Client: The target is an Hpt domain-containing protein from Oceanobacter: MSSPVHFDADSLKLLKDVMEEEFDELIGLFVADSEERLPVMKAALQQQLAGELMSQAHSFKGASGNVCAVTLSEYNRQLEDHLRSASETSQYDWPLLTRLLDEVETEYLAVRRVIDDGL

The starting nanobody, numbered sequentially along its chain, is: QVQLQESGGGLVQAGDSLRLSCAASGRRASKYAMGWFRQAPGKEREFVAASGRRTYYADSVKGRFTISRNNAKNTVYLQMNSLKPEDTAVYYCVAALGNGVDFNLTEDNFEYWGQGTQVTVSS

Predicted complex (target, then binder):
Amino acid sequence: MSSPVHFDADSLKLLKDVMEEEFDELIGLFVADSEERLPVMKAALQQQLAGELMSQAHSFKGASGNVCAVTLSEYNRQLEDHLRSASETSQYDWPLLTRLLDEVETEYLAVRRVIDDGL
Amino acid sequence: QVQLQESGGGLVQAGDSLRLSCAASGRRASKYAMGWFRQAPGKEREFVAASGRRTYYADSVKGRFTISRNNAKNTVYLQMNSLKPEDTAVYYCVAALGNGVDFNLTEDNFEYWGQGTQVTVSS
């Protein structure tokens, strides 16, 4: 079965029209940011730094949304929401958070492949 | 990563003006569109203004507030004129990658947030 939609096609077309010549630069900035961010998130998970992981998930959600990477944005929203809920009870489900971050990384790699193939 | 530092908040009288500043630093800071949100006591965060390819304002501040940017300093300014008690809030500097603000002005679009600066407008 195919993966969820990586990019919202209609929103992406609008973004290209708005950005014109600057679209490729925006995508390049997104890739560079993402590849610096993912190691930080993995380290935060390993060290159980929940606040740092939540902050990174929030930022990644925003960056993903800016480039119409809707599934990546949604996975980061889920990660952020689980961390927020857990912080209210101080009861963290680290195996779940690990699986959620694995989903984020897997989706990023799929997004990166679509980018590399040409948007 | 981008770091944002606000300054310029304070206590003023209704009708007064204030100018807020926010300096962005960090890798690729010059590539981020910048703006302002605010949060009044007991209320949710609300969009105030943003500087992308164009400038954007919330209806409640349009005509009274002006956003501007010095690209050489990666600094955004919010000139707030004709201040009202309803403008009392913590003002947060925000940043979004590229020209995202031309597309989406909800708080979820903004990647980085400053610590906030308090603005209090007394009657």
């Amino acid at each position: 079965m195919s993966s969820p939609v990586h990019f919202d096609a209609d929103s992406l077309k609008l973004l290209k029209d708005v950005m014109e010549e600057e679209f490729d630069e925006l995508i390049g900035l997104f890739v560079a940011d993402s590849e610096e961010r993912l190691p930080v998130m993995k380290a935060a998970l390993q060290q159980q730094l929940a606040g740092e992981l939540m902050s990174q998930a929030h930022s990644f959600k925003g960056a993903s949304g800016n480039v119409c990477a809707v599934t990546l944005s949604e996975y980061n929203r889920q990660l952020e929401d689980h961390l927020r809920s857990a912080s209210e009870t101080s009861q963290y489900d680290w195996p779940l958070l690990t699986r959620l971050l694995d989903e984020v990384e897997t989706e990023y790699l799929a997004v990166r492949r679509v980018i590399d193939d040409g948007l | 990563q981008v770091q944002l530092q606000e300054s310029g908040g304070g206590l003023v009288q209704a009708g007064d003006s204030l100018r807020l500043s926010c300096a962005a630093s960090g890798r690729r800071a010059s590539k981020y569109a910048m703006g302002w949100f605010r949060q009044a006591p007991g209320k949710e965060r609300e969009f105030v203004a943003a500087s992308g390819r164009r400038t954007y304002y919330a209806d409640s501040v349009k005509g009274r507030f002006t956003i501007s940017r010095n690209n050489a300093k990666n600094t955004v300014y919010l000139q707030m004129n004709s201040l009202k008690p309803e403008d009392t809030a913590v003002y947060y500097c925000v940043a979004a990658l590229g020209n995202g603000v031309d597309f989406n002005l909800t708080e979820d679009n903004f990647e980085y947030w400053g610590q906030g600066t308090q603005v209090t407008v007394s009657s």

Consultant: All structures and binding effects here are computed predictions, not experimental measurements.

Client: The first trial is R53K, in CDR2. The binder's Arg53 hydrogen-bonds to the backbone of target Val18 and Met19 and forms a salt bridge with Glu22. Would this variant be preferred over the starting design?

Consultant: No, neither is predicted to bind better, so Arg53 stays. Lys53 keeps only the Val18 bond. A long, positive side chain that reaches the target backbone may be enough.

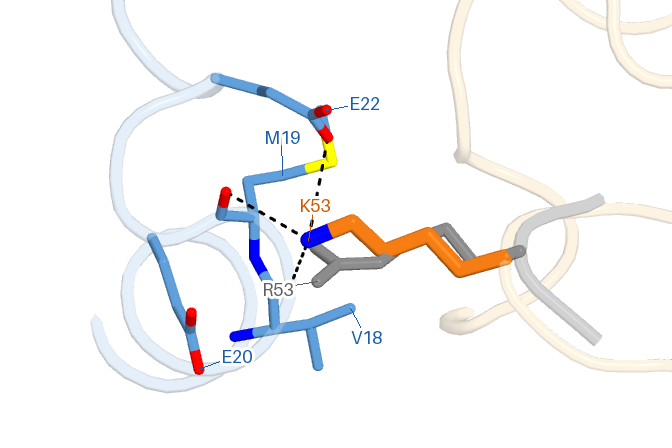
R53K beside target Val18, Met19 and Glu22, with the old side chain gray, the new one orange and target residues blue. The close-ups each come from a single predicted structure, whose polar contacts are dashed; the text goes by what most predictions agree on, which may be fewer bonds.

Client: In CDR3, Asp108 lies against target Lys61 and pairs with its charge. What's D108V likely to do to binding?

Consultant: Likely diminish it, by the predictions. Valine still touches Lys61 but cannot form the salt bridge, which suggests the charge matters. Binder Tyr112 also loses its hydrogen bond to target Arg37.

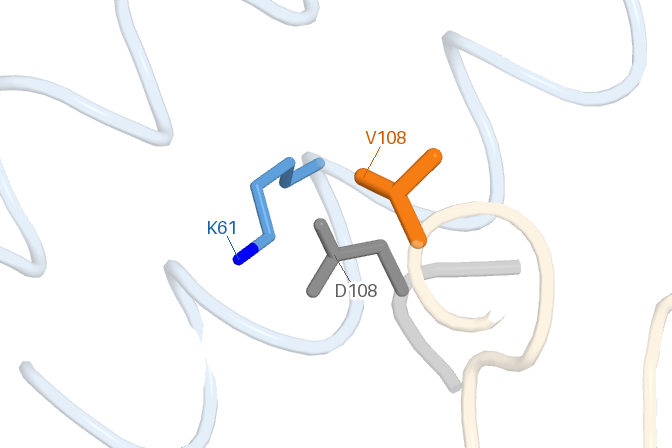
D108V beside target Lys61.

Client: Glu111 in CDR3 forms a salt bridge with target Arg37 but sits near the negative Asp33. It also touches Ser59 and Ala63, with a backbone hydrogen bond to Ser59. How does E111M stack up against the running best?

Consultant: Far ahead in predicted binding, and it becomes the running best. Met111 gives up the salt bridge, keeps the Ser59 and Ala63 contacts and adds Gly62, while binder Leu97 gains target Leu26 and Ala63. Methionine probably relieves repulsion from Asp33 and fits the shallow surface that these small helical residues form.

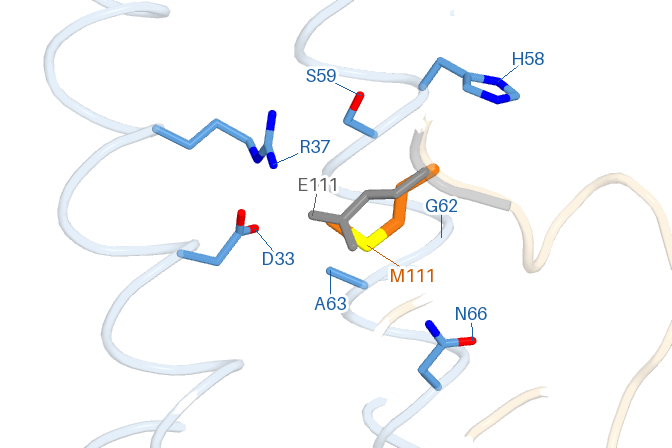
E111M among target Asp33, Arg37, Ser59, Gly62 and Ala63.

Client: Asn109 in CDR3 only grazes target Gly62, Gly65 and Asn66. Does N109H improve binding over the running best?

Consultant: No, predicted binding is on a par, and Asn109 stays. Histidine rests on Gly65 and hydrogen-bonds to Asn66, but added contacts need not bring a net gain.

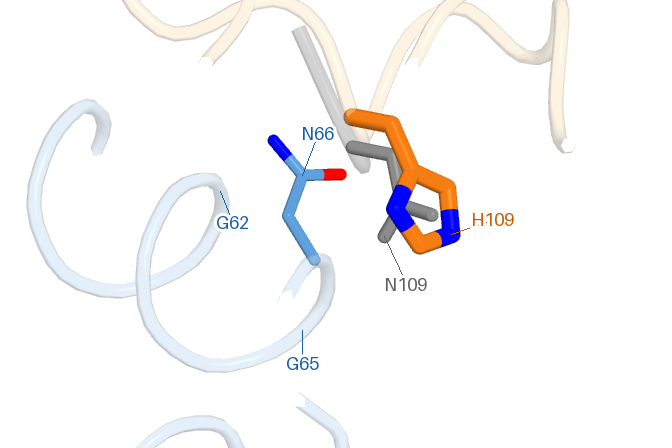
N109H near target Gly62, Gly65 and Asn66.

Client: Arg28 in CDR1 leans on target Leu29 and forms a salt bridge with Glu36. Does R28Y make a better or a worse binder?

Consultant: Neither; it stays comparable in the predictions and is not kept. Tyrosine covers Leu29 and Ala32, and binder Gln1 gains a backbone hydrogen bond to Glu36. These contacts may offset the lost salt bridge.

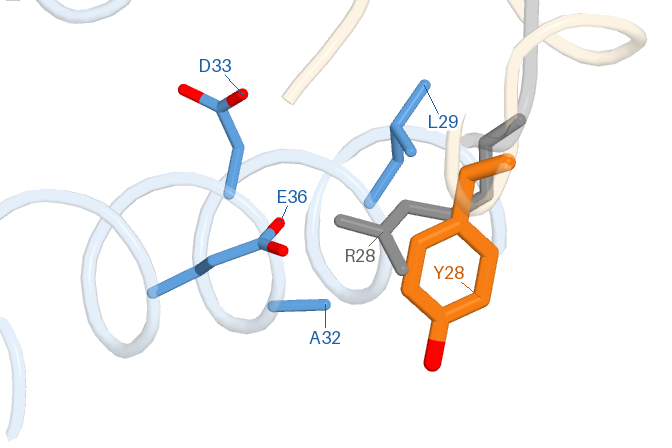
R28Y beside target Leu29, Ala32 and Glu36.

Client: Does R28G, at that same arginine against target Leu29 and Glu36, leave binding intact?

Consultant: No, it is predicted to impair binding. Glycine loses the salt bridge and hardly reaches Leu29. Taken with tyrosine, this suggests the charge is dispensable provided a sizeable side chain covers the helix.

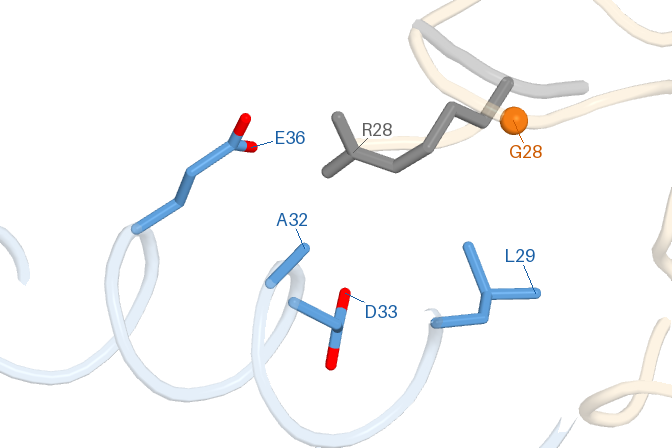
R28G beside target Leu29, Ala32 and Glu36.

Client: Next is T55L+N99S+M111E. Thr55 in CDR2 has no lasting target contact. In CDR3, Asn99 touches target Met19 and hydrogen-bonds to Glu22, while Met111 covers Ser59, Gly62 and Ala63. Would this variant be preferred?

Consultant: No, the running best is predicted to bind far better. Leu55 makes no steady contact, and Ser99 touches Met19 and Leu26 without the Glu22 bond. Glu111 regains Arg37 but loses Gly62 and again sits near Asp33. Reversing the earlier gain probably explains much of the drop, though the other mutations may contribute.

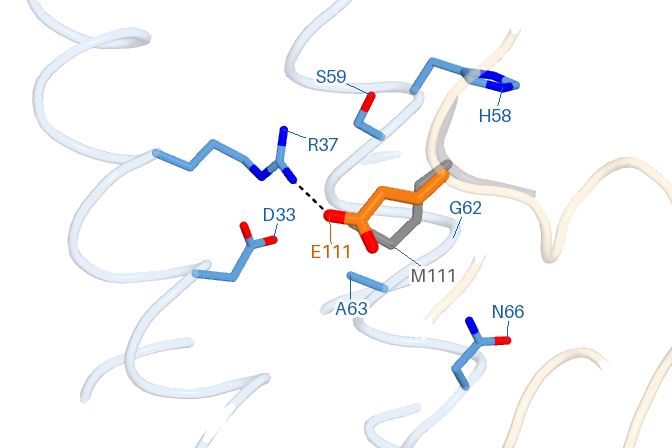
M111E among target Asp33, Arg37, Ser59, Gly62 and Ala63.

Client: Tyr32 in CDR1 hydrogen-bonds to target Asp33. In CDR3, Asp102 skims target Val18, and Asn109 skims Gly62, Gly65 and Asn66. What's Y32P+D102L+N109V likely to do to binding?

Consultant: It is expected to diminish it greatly. Neither Pro32 nor Leu102 holds a target contact, while Val109 makes a backbone hydrogen bond to Asn66. Proline removes the Asp33 bond and may distort CDR1, but this trial cannot separate the mutations' effects.

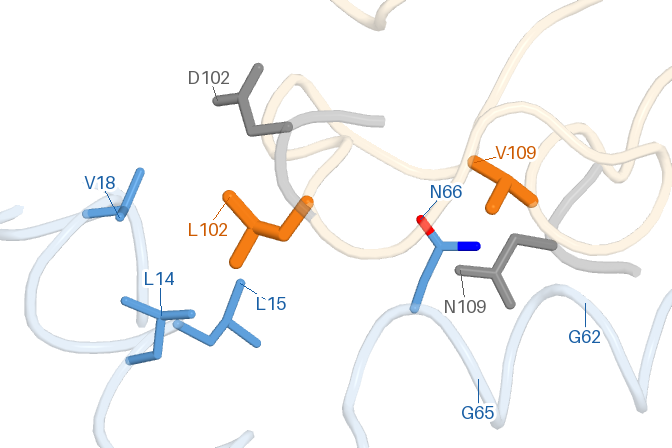
N109V and D102L with target Val18, Gly62, Gly65 and Asn66.

Client: Back to binder Arg53, which holds target Glu22 and the backbone of Val18 and Met19. How does R53T stack up against the running best?

Consultant: Behind it on predicted binding. Threonine loses those bonds and only brushes Glu22. Since lysine is tolerated, threonine probably lacks the reach, the positive charge or both.

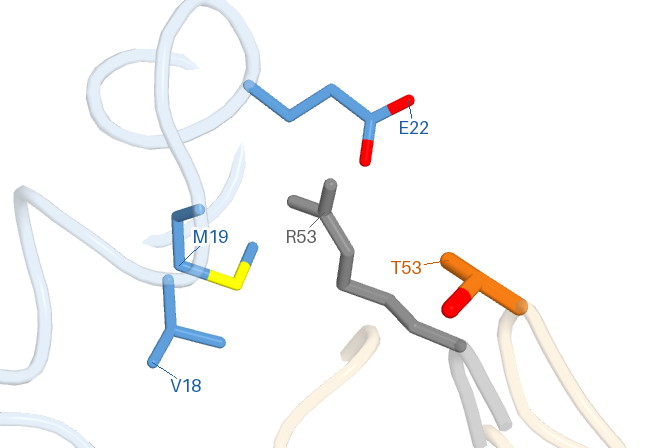
R53T beside target Val18, Met19 and Glu22.

Client: Binder Met111 lies across target Ser59, Gly62 and Ala63. Does M111Y improve binding?

Consultant: No, predicted binding declines sharply. The variant cannot be placed reliably on the target, so its contacts are unknown. A rigid ring may be too bulky where flexible methionine fits.

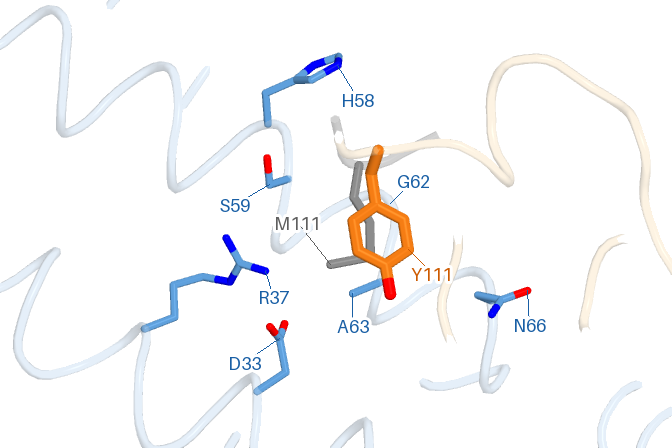
M111Y with target Ser59, Gly62 and Ala63.

Client: Phe103 in CDR3 sits on target Leu14, Leu15 and Val18. Does F103W make a better or a worse binder?

Consultant: Neither; modelled binding is comparable, and Phe103 stays. Tryptophan contacts Ser11 and Leu14 instead. This largely hydrophobic patch seems to accept either aromatic side chain.

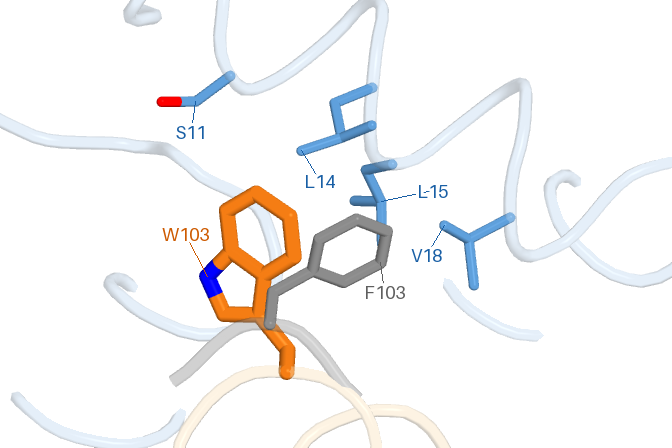
F103W against target Ser11, Leu14, Leu15 and Val18.

Client: Glu107 in CDR3 has no persistent contact with the target. Does E107Q leave binding intact?

Consultant: Yes, essentially untouched in the predictions, and it is not carried forward. Gln107 also stays clear, so charge here probably matters little. Binder Tyr112 loses a hydrogen bond to target Asp33 at no apparent cost.

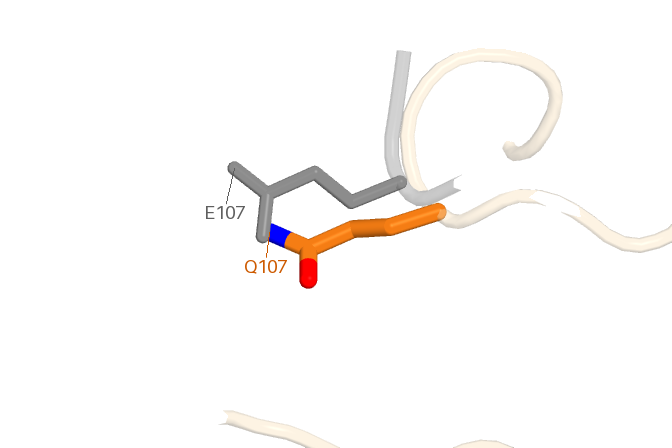
E107Q, with no target residue near enough to draw.

Client: Leu97 in CDR3 nestles among target Leu26, Leu29, Phe30, Ala63 and Asn66. Would L97P be preferred over the running best?

Consultant: No, the running best is predicted to bind far better. No trustworthy bound arrangement emerges for the variant. Proline plausibly both removes hydrophobic bulk and constrains the loop's backbone.

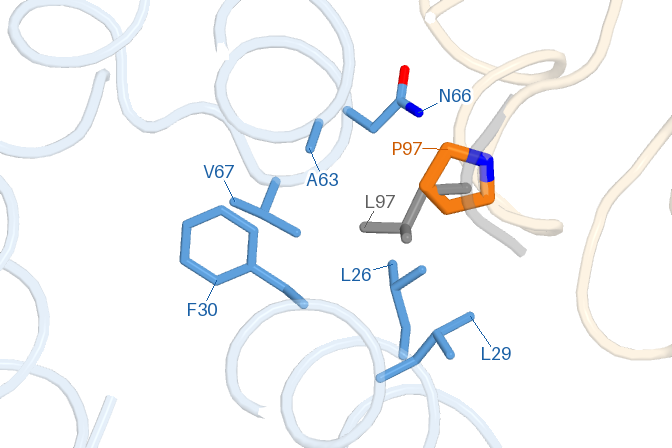
L97P laid onto the earlier design's pose, among target Leu26, Leu29, Phe30, Ala63 and Asn66.

Client: Phe110 in CDR3 makes a backbone hydrogen bond to target His58. What's F110M likely to do to binding?

Consultant: It is predicted to enhance it, and joins E111M in the running best. Met110 keeps the same bond. Binder Phe103 gains target Cys68, while binder Gln1 and Tyr112 lose hydrogen bonds to target Gln56 and Asp33. These contacts do not clearly explain the gain.

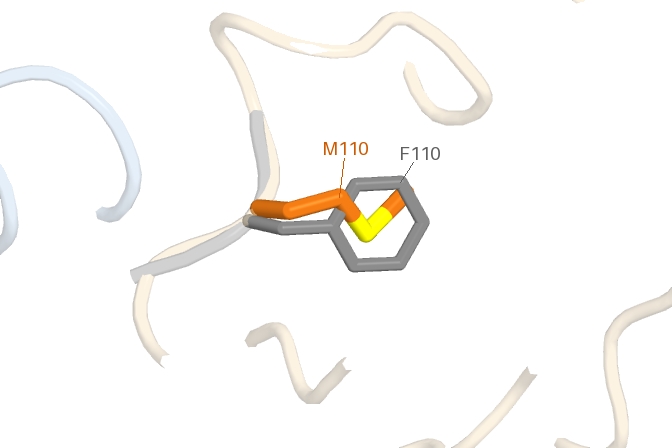
F110M, with no target residue near enough to draw.

Client: Binder Leu97 now touches target Leu29, Phe30, Ala63 and Asn66, with a backbone hydrogen bond to Asn66. How does L97V stack up against the running best?

Consultant: Behind it on computed binding. Valine keeps most contacts and adds Leu26, but loses Phe30. Being hydrophobic seems insufficient here, and leucine's longer reach probably matters.

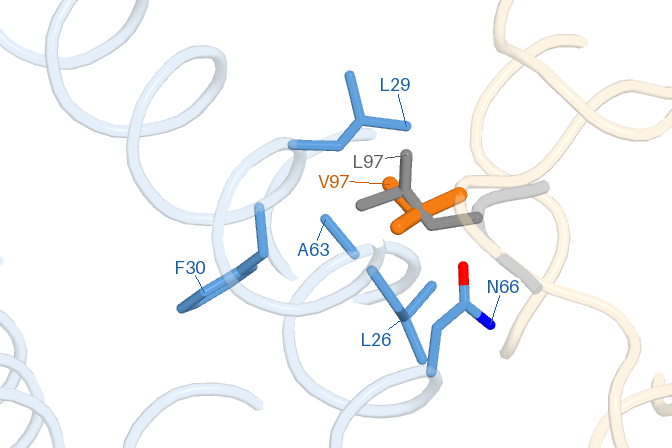
L97V among target Leu26, Leu29, Phe30, Ala63 and Asn66.

Client: Gly100, Asn104 and Leu105 in CDR3 all lack stable target contacts. Does G100I+N104Q+L105I improve binding over the running best?

Consultant: Yes, predicted binding improves, and all three mutations are kept. Gln104 reaches target Leu15 and hydrogen-bonds to the backbone of Asn66, while neither isoleucine settles against the target. Among other shifts, binder Tyr112 gains target Ser59, and binder Arg53 loses a salt bridge with target Glu20. Glutamine's extra length is a plausible cause, but no trial isolates it.

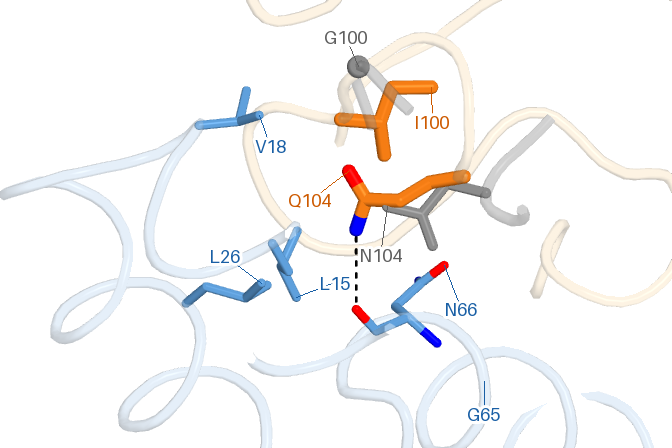
N104Q and G100I with target Leu15, Val18, Leu26 and Asn66.

Client: Which design is best overall?

Consultant: The one carrying G100I+N104Q+L105I+F110M+E111M, predicted to bind far better than the start, with a confidently modelled interface: QVQLQESGGGLVQAGDSLRLSCAASGRRASKYAMGWFRQAPGKEREFVAASGRRTYYADSVKGRFTISRNNAKNTVYLQMNSLKPEDTAVYYCVAALGNIVDFQITEDNMMYWGQGTQVTVSS

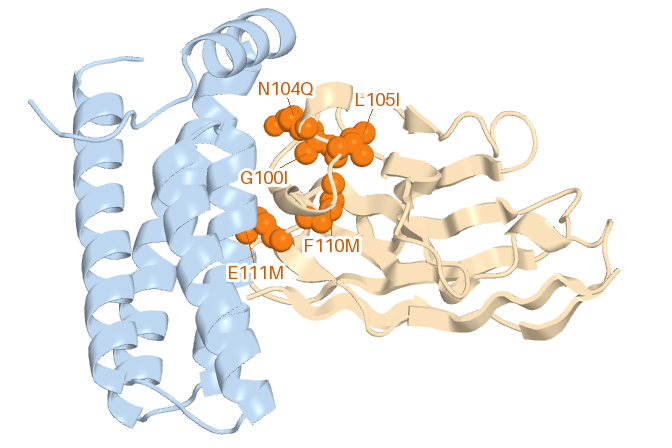
The whole final complex, with the target pale blue, the binder pale orange and side chains that differ from the start as orange spheres.

Client: What does this target want from a binder?

Consultant: The predictions favor a well-fitted hydrophobic CDR3. That means leucine at 97 reaching target Phe30, an aromatic at 103 over target Leu14, and flexible, uncharged methionine at 111 across target Ser59, Gly62 and Ala63. They also favor methionine at 110, for unclear reasons, and Gln104 together with Ile100 and Ile105.

Around that core, they favor a negative charge at binder position 108 for target Lys61, a long positive side chain at 53 for the target backbone near Val18, and a large side chain at 28 against target Leu29. They argue against glutamate or tyrosine at 111, proline or valine at 97, valine at 108, threonine at 53 and glycine at 28.